# Mutating a minibinder against an Exiguobacterium acetyltransferase

The minibinder covered two neighbouring surfaces of a GCN5-related N-acetyltransferase from Exiguobacterium: a helical face mixing hydrophobic and acidic side chains, and a region of strands and loops rich in aromatic residues. All structures and binding effects described here were predicted by a model, and none is an experimental finding.

Target sequence: MTIHFDRMTESEIANYVTWLIDDYAKDVARNYQLPMVLAQEESTQLIRDLFPDNQPGEGQTIVHVMNGNTRVGILWYVFQAESNRIFIYHILIEEMYRGQGYATAVFEKLERVASEELGATSIGLSVFGTNPDAQRLYKRLGYQEASIAMNKQL

Starting binder: MSEEDRRELARLIAEGERLVAAMDRLRQRLWDMVHLGPLDYDEGFEILRQIRELRREARAVAKAMRRVSPSMDVLDLIDSKMIPPIGPKN

A model of the two together, with the target as the first chain:
Amino acid sequence: MTIHFDRMTESEIANYVTWLIDDYAKDVARNYQLPMVLAQEESTQLIRDLFPDNQPGEGQTIVHVMNGNTRVGILWYVFQAESNRIFIYHILIEEMYRGQGYATAVFEKLERVASEELGATSIGLSVFGTNPDAQRLYKRLGYQEASIAMNKQL
Amino acid sequence: MSEEDRRELARLIAEGERLVAAMDRLRQRLWDMVHLGPLDYDEGFEILRQIRELRREARAVAKAMRRVSPSMDVLDLIDSKMIPPIGPKN
Repeated sequence: MTIHFDRMTESEIANYVTWLIDDYAKDVARNYQLPMVLAQEESTQLIRDLFPDNQPGEGQTIVHVMNGNTRVGILWYVFQAESNRIFIYHILIEEMYRGQGYATAVFEKLERVASEELGATSIGLSVFGTNPDAQRLYKRLGYQEASIAMNKQL
Repeated sequence: MSEEDRRELARLIAEGERLVAAMDRLRQRLWDMVHLGPLDYDEGFEILRQIRELRREARAVAKAMRRVSPSMDVLDLIDSKMIPPIGPKN
């Protein structure tokens, strides 16, 4: 398996942003226990702040993840040149391609790009507590938890 | 790191903590409104607007912190307010 990253066009980014607002609103509602109308507003505010004029902000890269000519996913990250740090905003592997090692390959390629082309010395990310499969993958890849918020209903 | 840089970083950390605390208070108000009532969507939208402005300020503080201390990991203070990786749901 050999993957590469293709740049998104402006129209593809606009479509991604529209889709992401809706998808992230579901996560916000679930993880913060908000009615969907308020979760939609929070998601809209957050994501539009990250995409002024429907385009990526400074240092951001948004690409299709490709296997040959097949689009298997999306990767969105920022390189913060002041600290030589990558922050990963989103990795999406399309449902039909999951469980085939594509996420691992994305991380391996991004780590090579980060170190060999960008001079990055660290990579960060954040994950919702309701996504244990992603948490296991990130730990397997060497990511360490920096902080954890926990709740208990009585 | 210079003494001047240490002072600037300390000021930035304190400002980031203030901003995070303010956002947490607003989130608590929002949670209380939703679960304990009364539910007022206009107030809910206003709380979200205030959180958005605080998030913008916090992002600027985090950027400044990275310039002053490039090797310091400041992600826990600020980046929990960013979009987490959104993978497939189980």

The binder's first helix lay against target Gln33, Leu34 and Pro35. Its second followed the target helix from Val37 to Asp49, and its third reached toward target Tyr24 and Phe87.

## I86M/K89F

Binder Ile86, in helix 3, rested against target Tyr24 and His90, while Lys89, in the tail, grazed target Asp27 and Arg98. The candidate scored above the start, and both mutations were kept. Met86 met target Tyr89 and His90, and Phe89 lay against target Arg98. Removing a positive charge near that arginine may have helped, as may a new salt bridge from binder Asp79 to target Arg85.

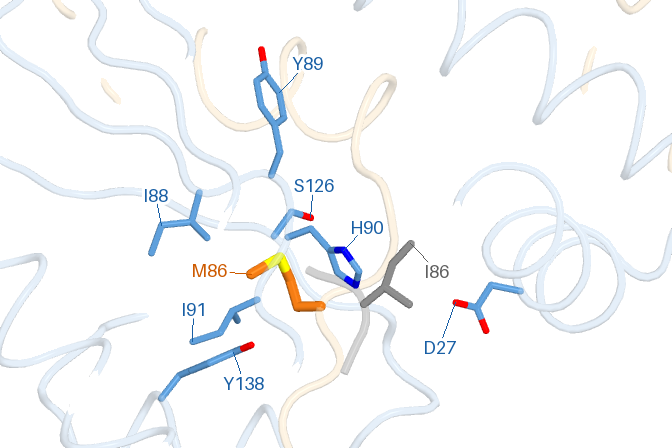
I86M, with the old side chain gray, the new one orange, and target residues including Tyr89 and His90 blue. Dashes in these pictures mark polar contacts in a single prediction; the text counts only contacts that most of the models share.

## R52N

In helix 2, binder Arg52 touched target Gln45 and formed a salt bridge with target Asp49. The modelled interface improved, and the mutation was carried forward. Asn52 kept both partners, now hydrogen bonding to the aspartate, which also gained a salt bridge from binder Arg59. A short, neutral amide probably eased crowding among this helix's arginines.

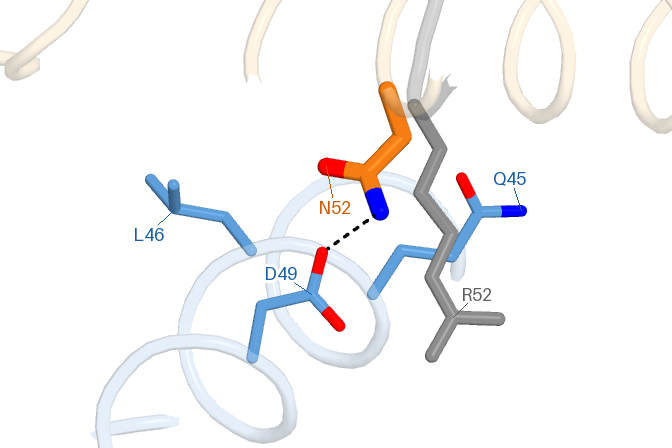
R52N beside target Gln45, Leu46 and Asp49.

## L48K/R66D

Binder Leu48 sat against target Leu38, Glu41 and Glu42. Further along helix 2, Arg66 paired with target Glu82 and touched Gln80 and Ser83. This candidate scored far below the best design so far and was dropped. It could not be placed reliably, but burying a lysine and putting aspartate beside glutamate were both plausible costs.

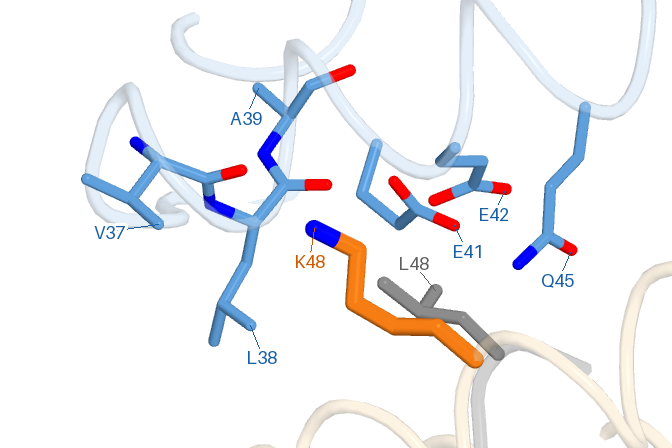
L48K overlaid on the earlier pose, near target Leu38, Glu41 and Glu42.

## R66L/M86F

These mutations replaced binder Arg66, the partner of target Glu82, and Met86, which by then contacted target Tyr24, Leu46, Ile47 and Trp76. The candidate was expected to be a weaker binder and was set aside. The pose shifted, taking Phe86 to target Val28, Tyr32 and Glu42. Losing the salt bridges from binder Arg66 and Arg27 may have outweighed the new aromatic packing.

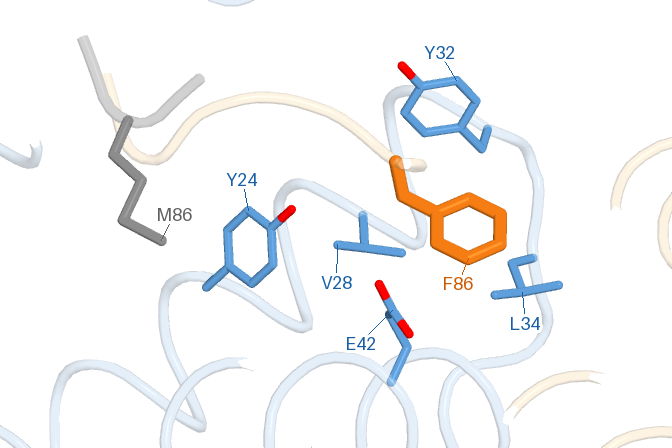
M86F in the new pose, among target Tyr24, Val28, Tyr32 and Glu42.

## R49D/M72Q

Binder Arg49, in helix 2, only brushed target Gln45, and Met72, in helix 3, skimmed target Arg85 and Ser122. The modelled interface improved, so both mutations stayed. Binder Asp49 hydrogen bonded to target Gln45, while Gln72 remained peripheral. That bond may have helped, but the aspartate also sat near the like-charged target Glu41, so the contacts explained the gain only partly.

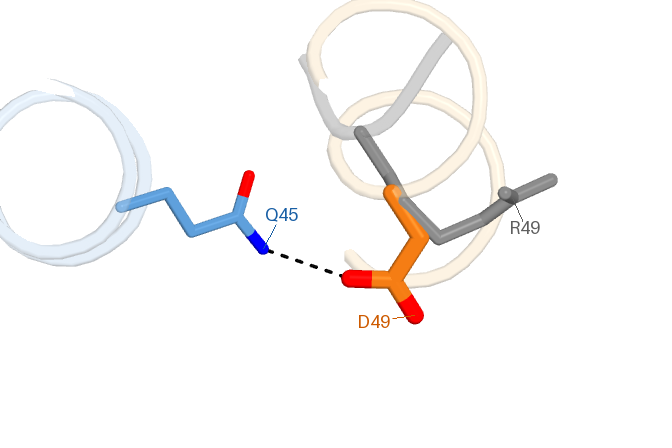
R49D beside target Gln45.

## A60R/P84R

Neither binder Ala60, in helix 2, nor Pro84, in helix 3, had a consistent target partner at this stage. The pair scored far below the best design so far and was discarded. Arg84 reached target Phe87 in a shifted pose, and helix 1 lost bonds to target Gln33 and Glu42. The rigid proline may have been orienting the tail.

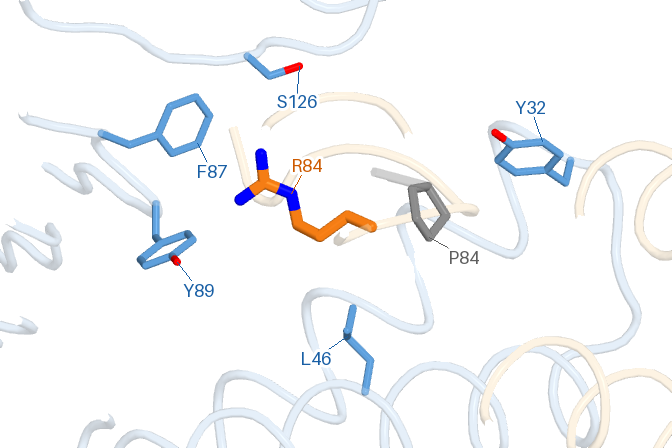
P84R with target Phe87, Tyr89 and Ser126.

## P84R/N90G

Binder Pro84 was replaced again, alongside the terminal Asn90, which lay loosely near target His90, Ile91 and Val127. The modelled interface deteriorated sharply, and neither mutation was kept. The binder moved, leaving Arg84 with marginal contacts and Gly90 with no stable ones. The shared P84R was suspect, though never tested alone.

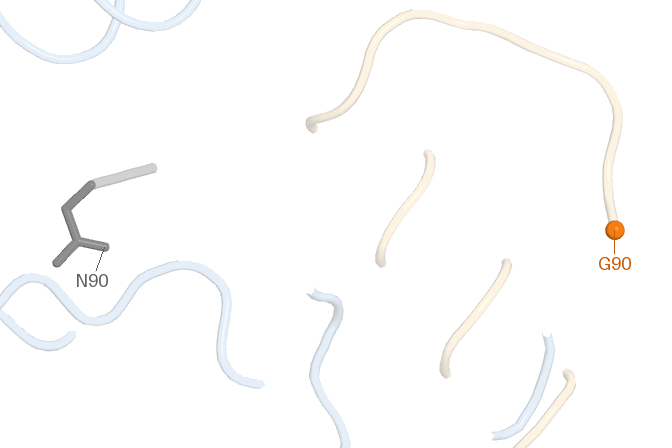
N90G in the new pose, with no target residue near enough to draw.

## P85W/F89Q

The backbone of binder Pro85, in helix 3, hydrogen bonded to target Tyr24, and Phe89 now nestled against target Ile88, Tyr89, Leu125 and Ser126. Expected to be a stronger binder, this candidate became the best design so far. Trp85 hardly reached target Leu46, but Gln89 hydrogen bonded to target Tyr32 and Ser126 and, through its backbone, to Tyr24. An amide plausibly suited these hydroxyl groups, although either mutation could have repositioned the tail.

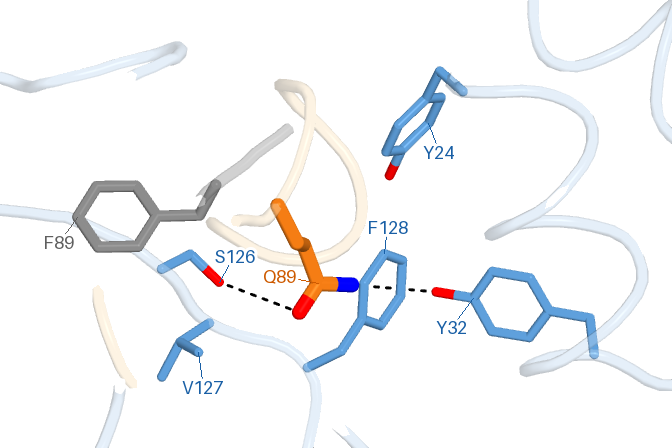
F89Q in the new pose, with target Tyr24, Tyr32, Ser126 and Phe128.

## Q89A/N90R

Binder Gln89 held that network, while Asn90 bonded to the target backbone at Ile91, Ser126 and Phe128. The candidate scored below the best design so far and was not retained. Ala89 merely grazed target Arg98, and Arg90 paired with target Asp27. The salt bridge apparently did not repay the lost hydrogen bonds.

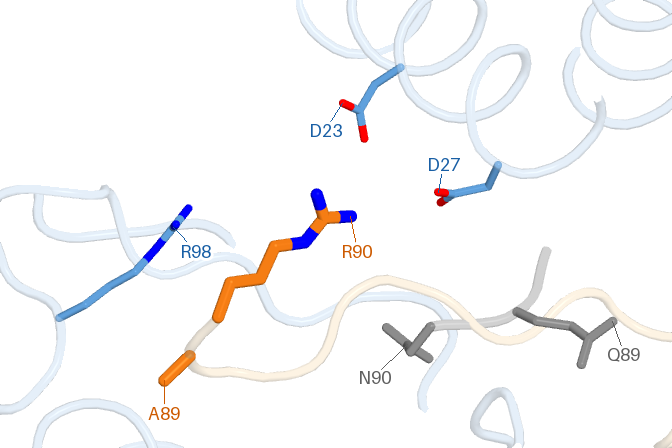
Q89A/N90R in the new pose, near target Asp23, Asp27 and Arg98.

## I83T/G87Q

Binder Ile83, in helix 3, leaned on target Phe87, and Gly87, in the tail, lightly touched target Tyr24, Leu46 and Tyr89. A much weaker binder was predicted, and the pair was dropped. No dependable pose emerged. Threonine may have offered too little hydrophobic surface, or glutamine may have crowded the tail.

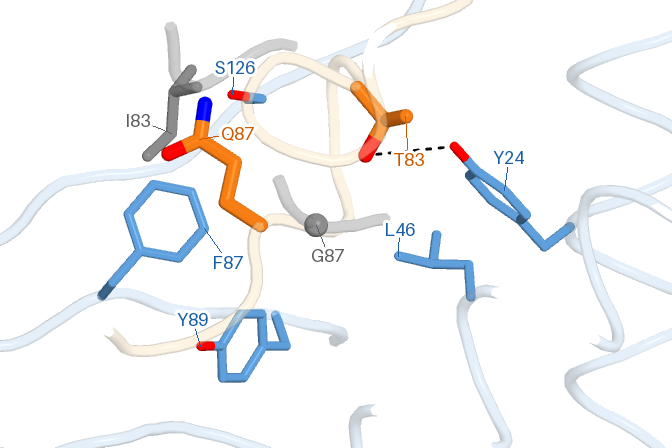
I83T/G87Q with target Tyr24, Leu46, Phe87 and Tyr89.

## R66N/I83Y

Here the mutations replaced binder Arg66, paired with target Glu82, and Ile83, against target Phe87. The modelled interface deteriorated greatly, and both were rejected. In an altered pose, Asn66 hydrogen bonded to target Ser83, and Tyr83 met target Leu50 and Tyr89. The lost charge or the bulkier ring could have displaced the binder.

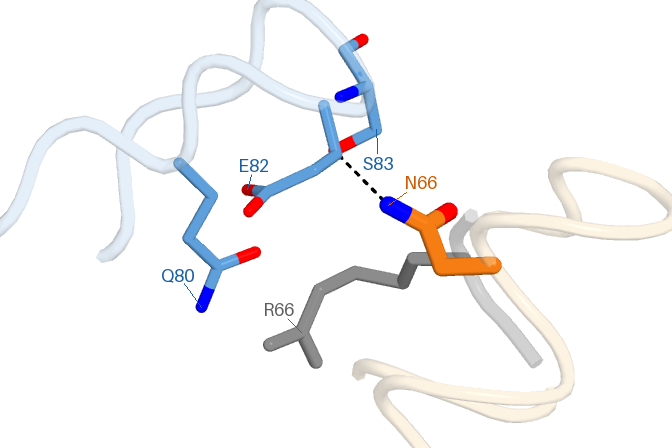
R66N beside target Gln80, Glu82 and Ser83.

## R27K/R56Y

Binder Arg27, in helix 1, lay on target Tyr32 and paired with Glu42, while Arg56, in helix 2, paired with target Asp49. Scoring far below the best design so far, the candidate was discarded. Its placement was uncertain. Lysine lacks arginine's flat, multiply bonding tip and tyrosine lacks its charge, so either could have hurt.

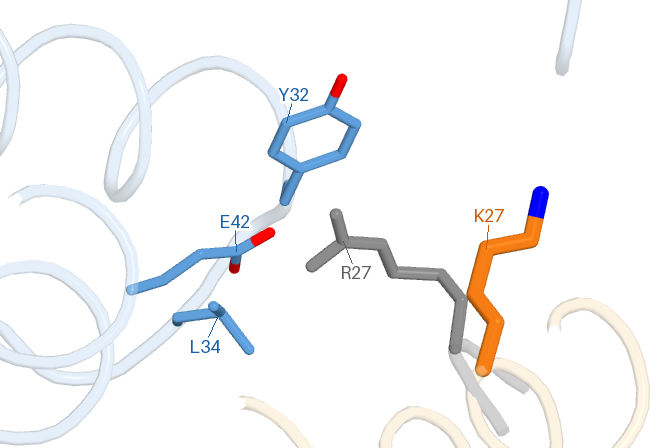
R27K overlaid on the earlier pose, near target Tyr32, Leu34 and Glu42.

## D49R/I83G

Binder Asp49, bonded to target Gln45, reverted to arginine, and Ile83, on target Phe87, became glycine. The result was expected to be a far weaker binder and was not kept. The pose changed, and neither new residue held a contact. Glycine probably sacrificed packing and helix stability, though the reversion may also have counted.

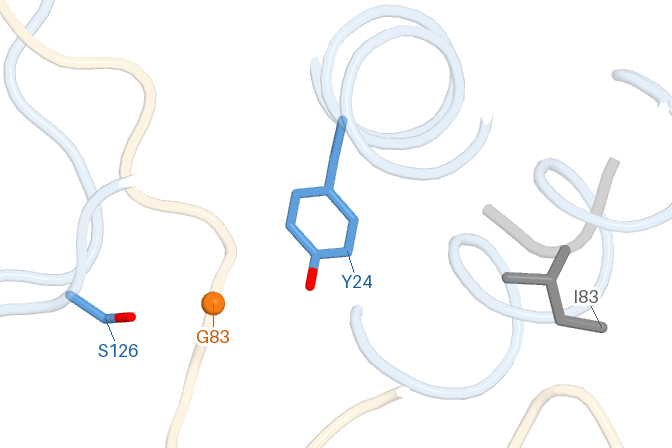
I83G in the new pose, with target Tyr24 and Ser126.

## D49R/Q89R

The same reversion accompanied replacement of binder Gln89, the partner of target Tyr24, Tyr32 and Ser126. The modelled interface deteriorated severely, leaving the best design so far unchanged. The binder shifted, Arg49 scarcely reached target Gln45, and Arg89 paired with target Asp23 and Asp27. As with N90R, acidic residues seemed to draw the tail from its hydrogen bonding site.

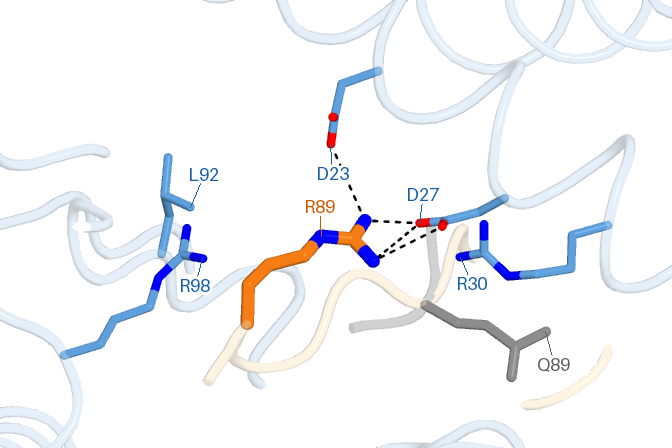
Q89R in the new pose, near target Asp23, Asp27, Leu92 and Arg98.

## G44I/M86L

Binder Gly44, in helix 2, just reached target Leu38, and Met86 now only skimmed target Leu46 and Leu50. This candidate scored far below the best design so far and was dropped. With no trustworthy pose, contacts could not explain the loss, though isoleucine may have been too large for glycine's space.

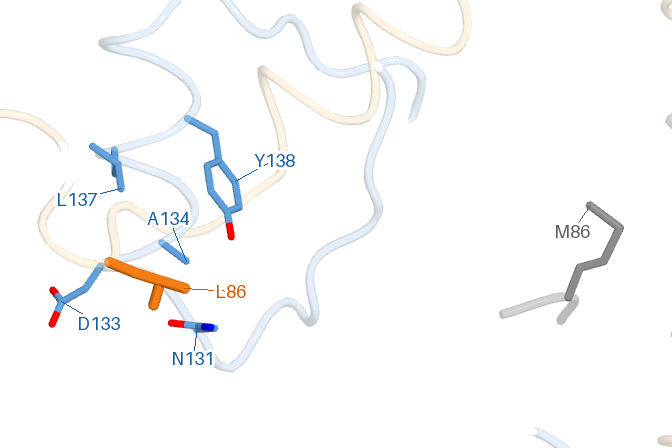
M86L overlaid on the earlier pose, with target Asn131, Ala134 and Tyr138.

## R49D/R52N/M72Q/P85W/I86M/K89Q in combination

The overall best design came from the P85W/F89Q candidate and carried these mutations relative to the start. It was expected to be a much stronger binder than the starting design, and its interface was modelled with confidence.

Final binder: MSEEDRRELARLIAEGERLVAAMDRLRQRLWDMVHLGPLDYDEGFEILDQINELRREARAVAKAMRRVSPSQDVLDLIDSKMIPWMGPQN

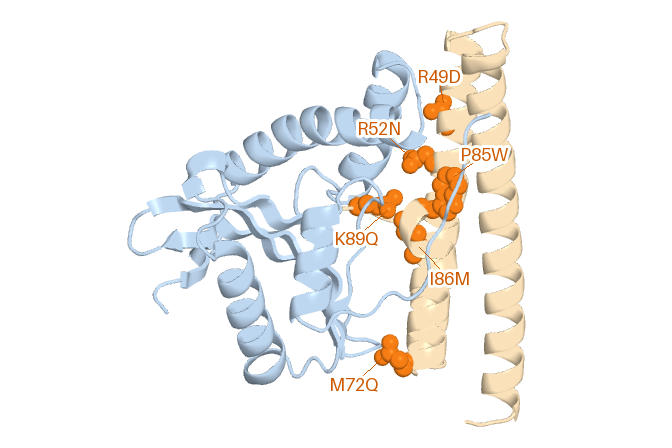
The final complex, with the target pale blue, the binder pale orange, and side chains that differ from the start as orange spheres.

## What this target wants from a binder

Along the helical face, the predictions favored hydrophobic binder residues (Leu30, Val34, Tyr41, Phe45 and Leu48) over the target patch from Leu34 to Leu38. Around it they favored binder Arg27 and Arg55 for target Glu42, Arg56 and Arg59 for target Asp49, and Arg66 for target Glu82. Short hydrogen bonding side chains suited binder positions 49 and 52, although only R52N was tested alone.

In the aromatic region, the predictions favored binder Ile83 against target Phe87, and a tail with Pro88 for packing and the amides Gln89 and Asn90 for hydrogen bonds around target Ser126. With the caution due to paired mutations, they argued against lysine at binder position 48, bulk at Gly44 or Gly87, replacing Arg66, Ile83 or Pro84, and arginine at positions 89 or 90.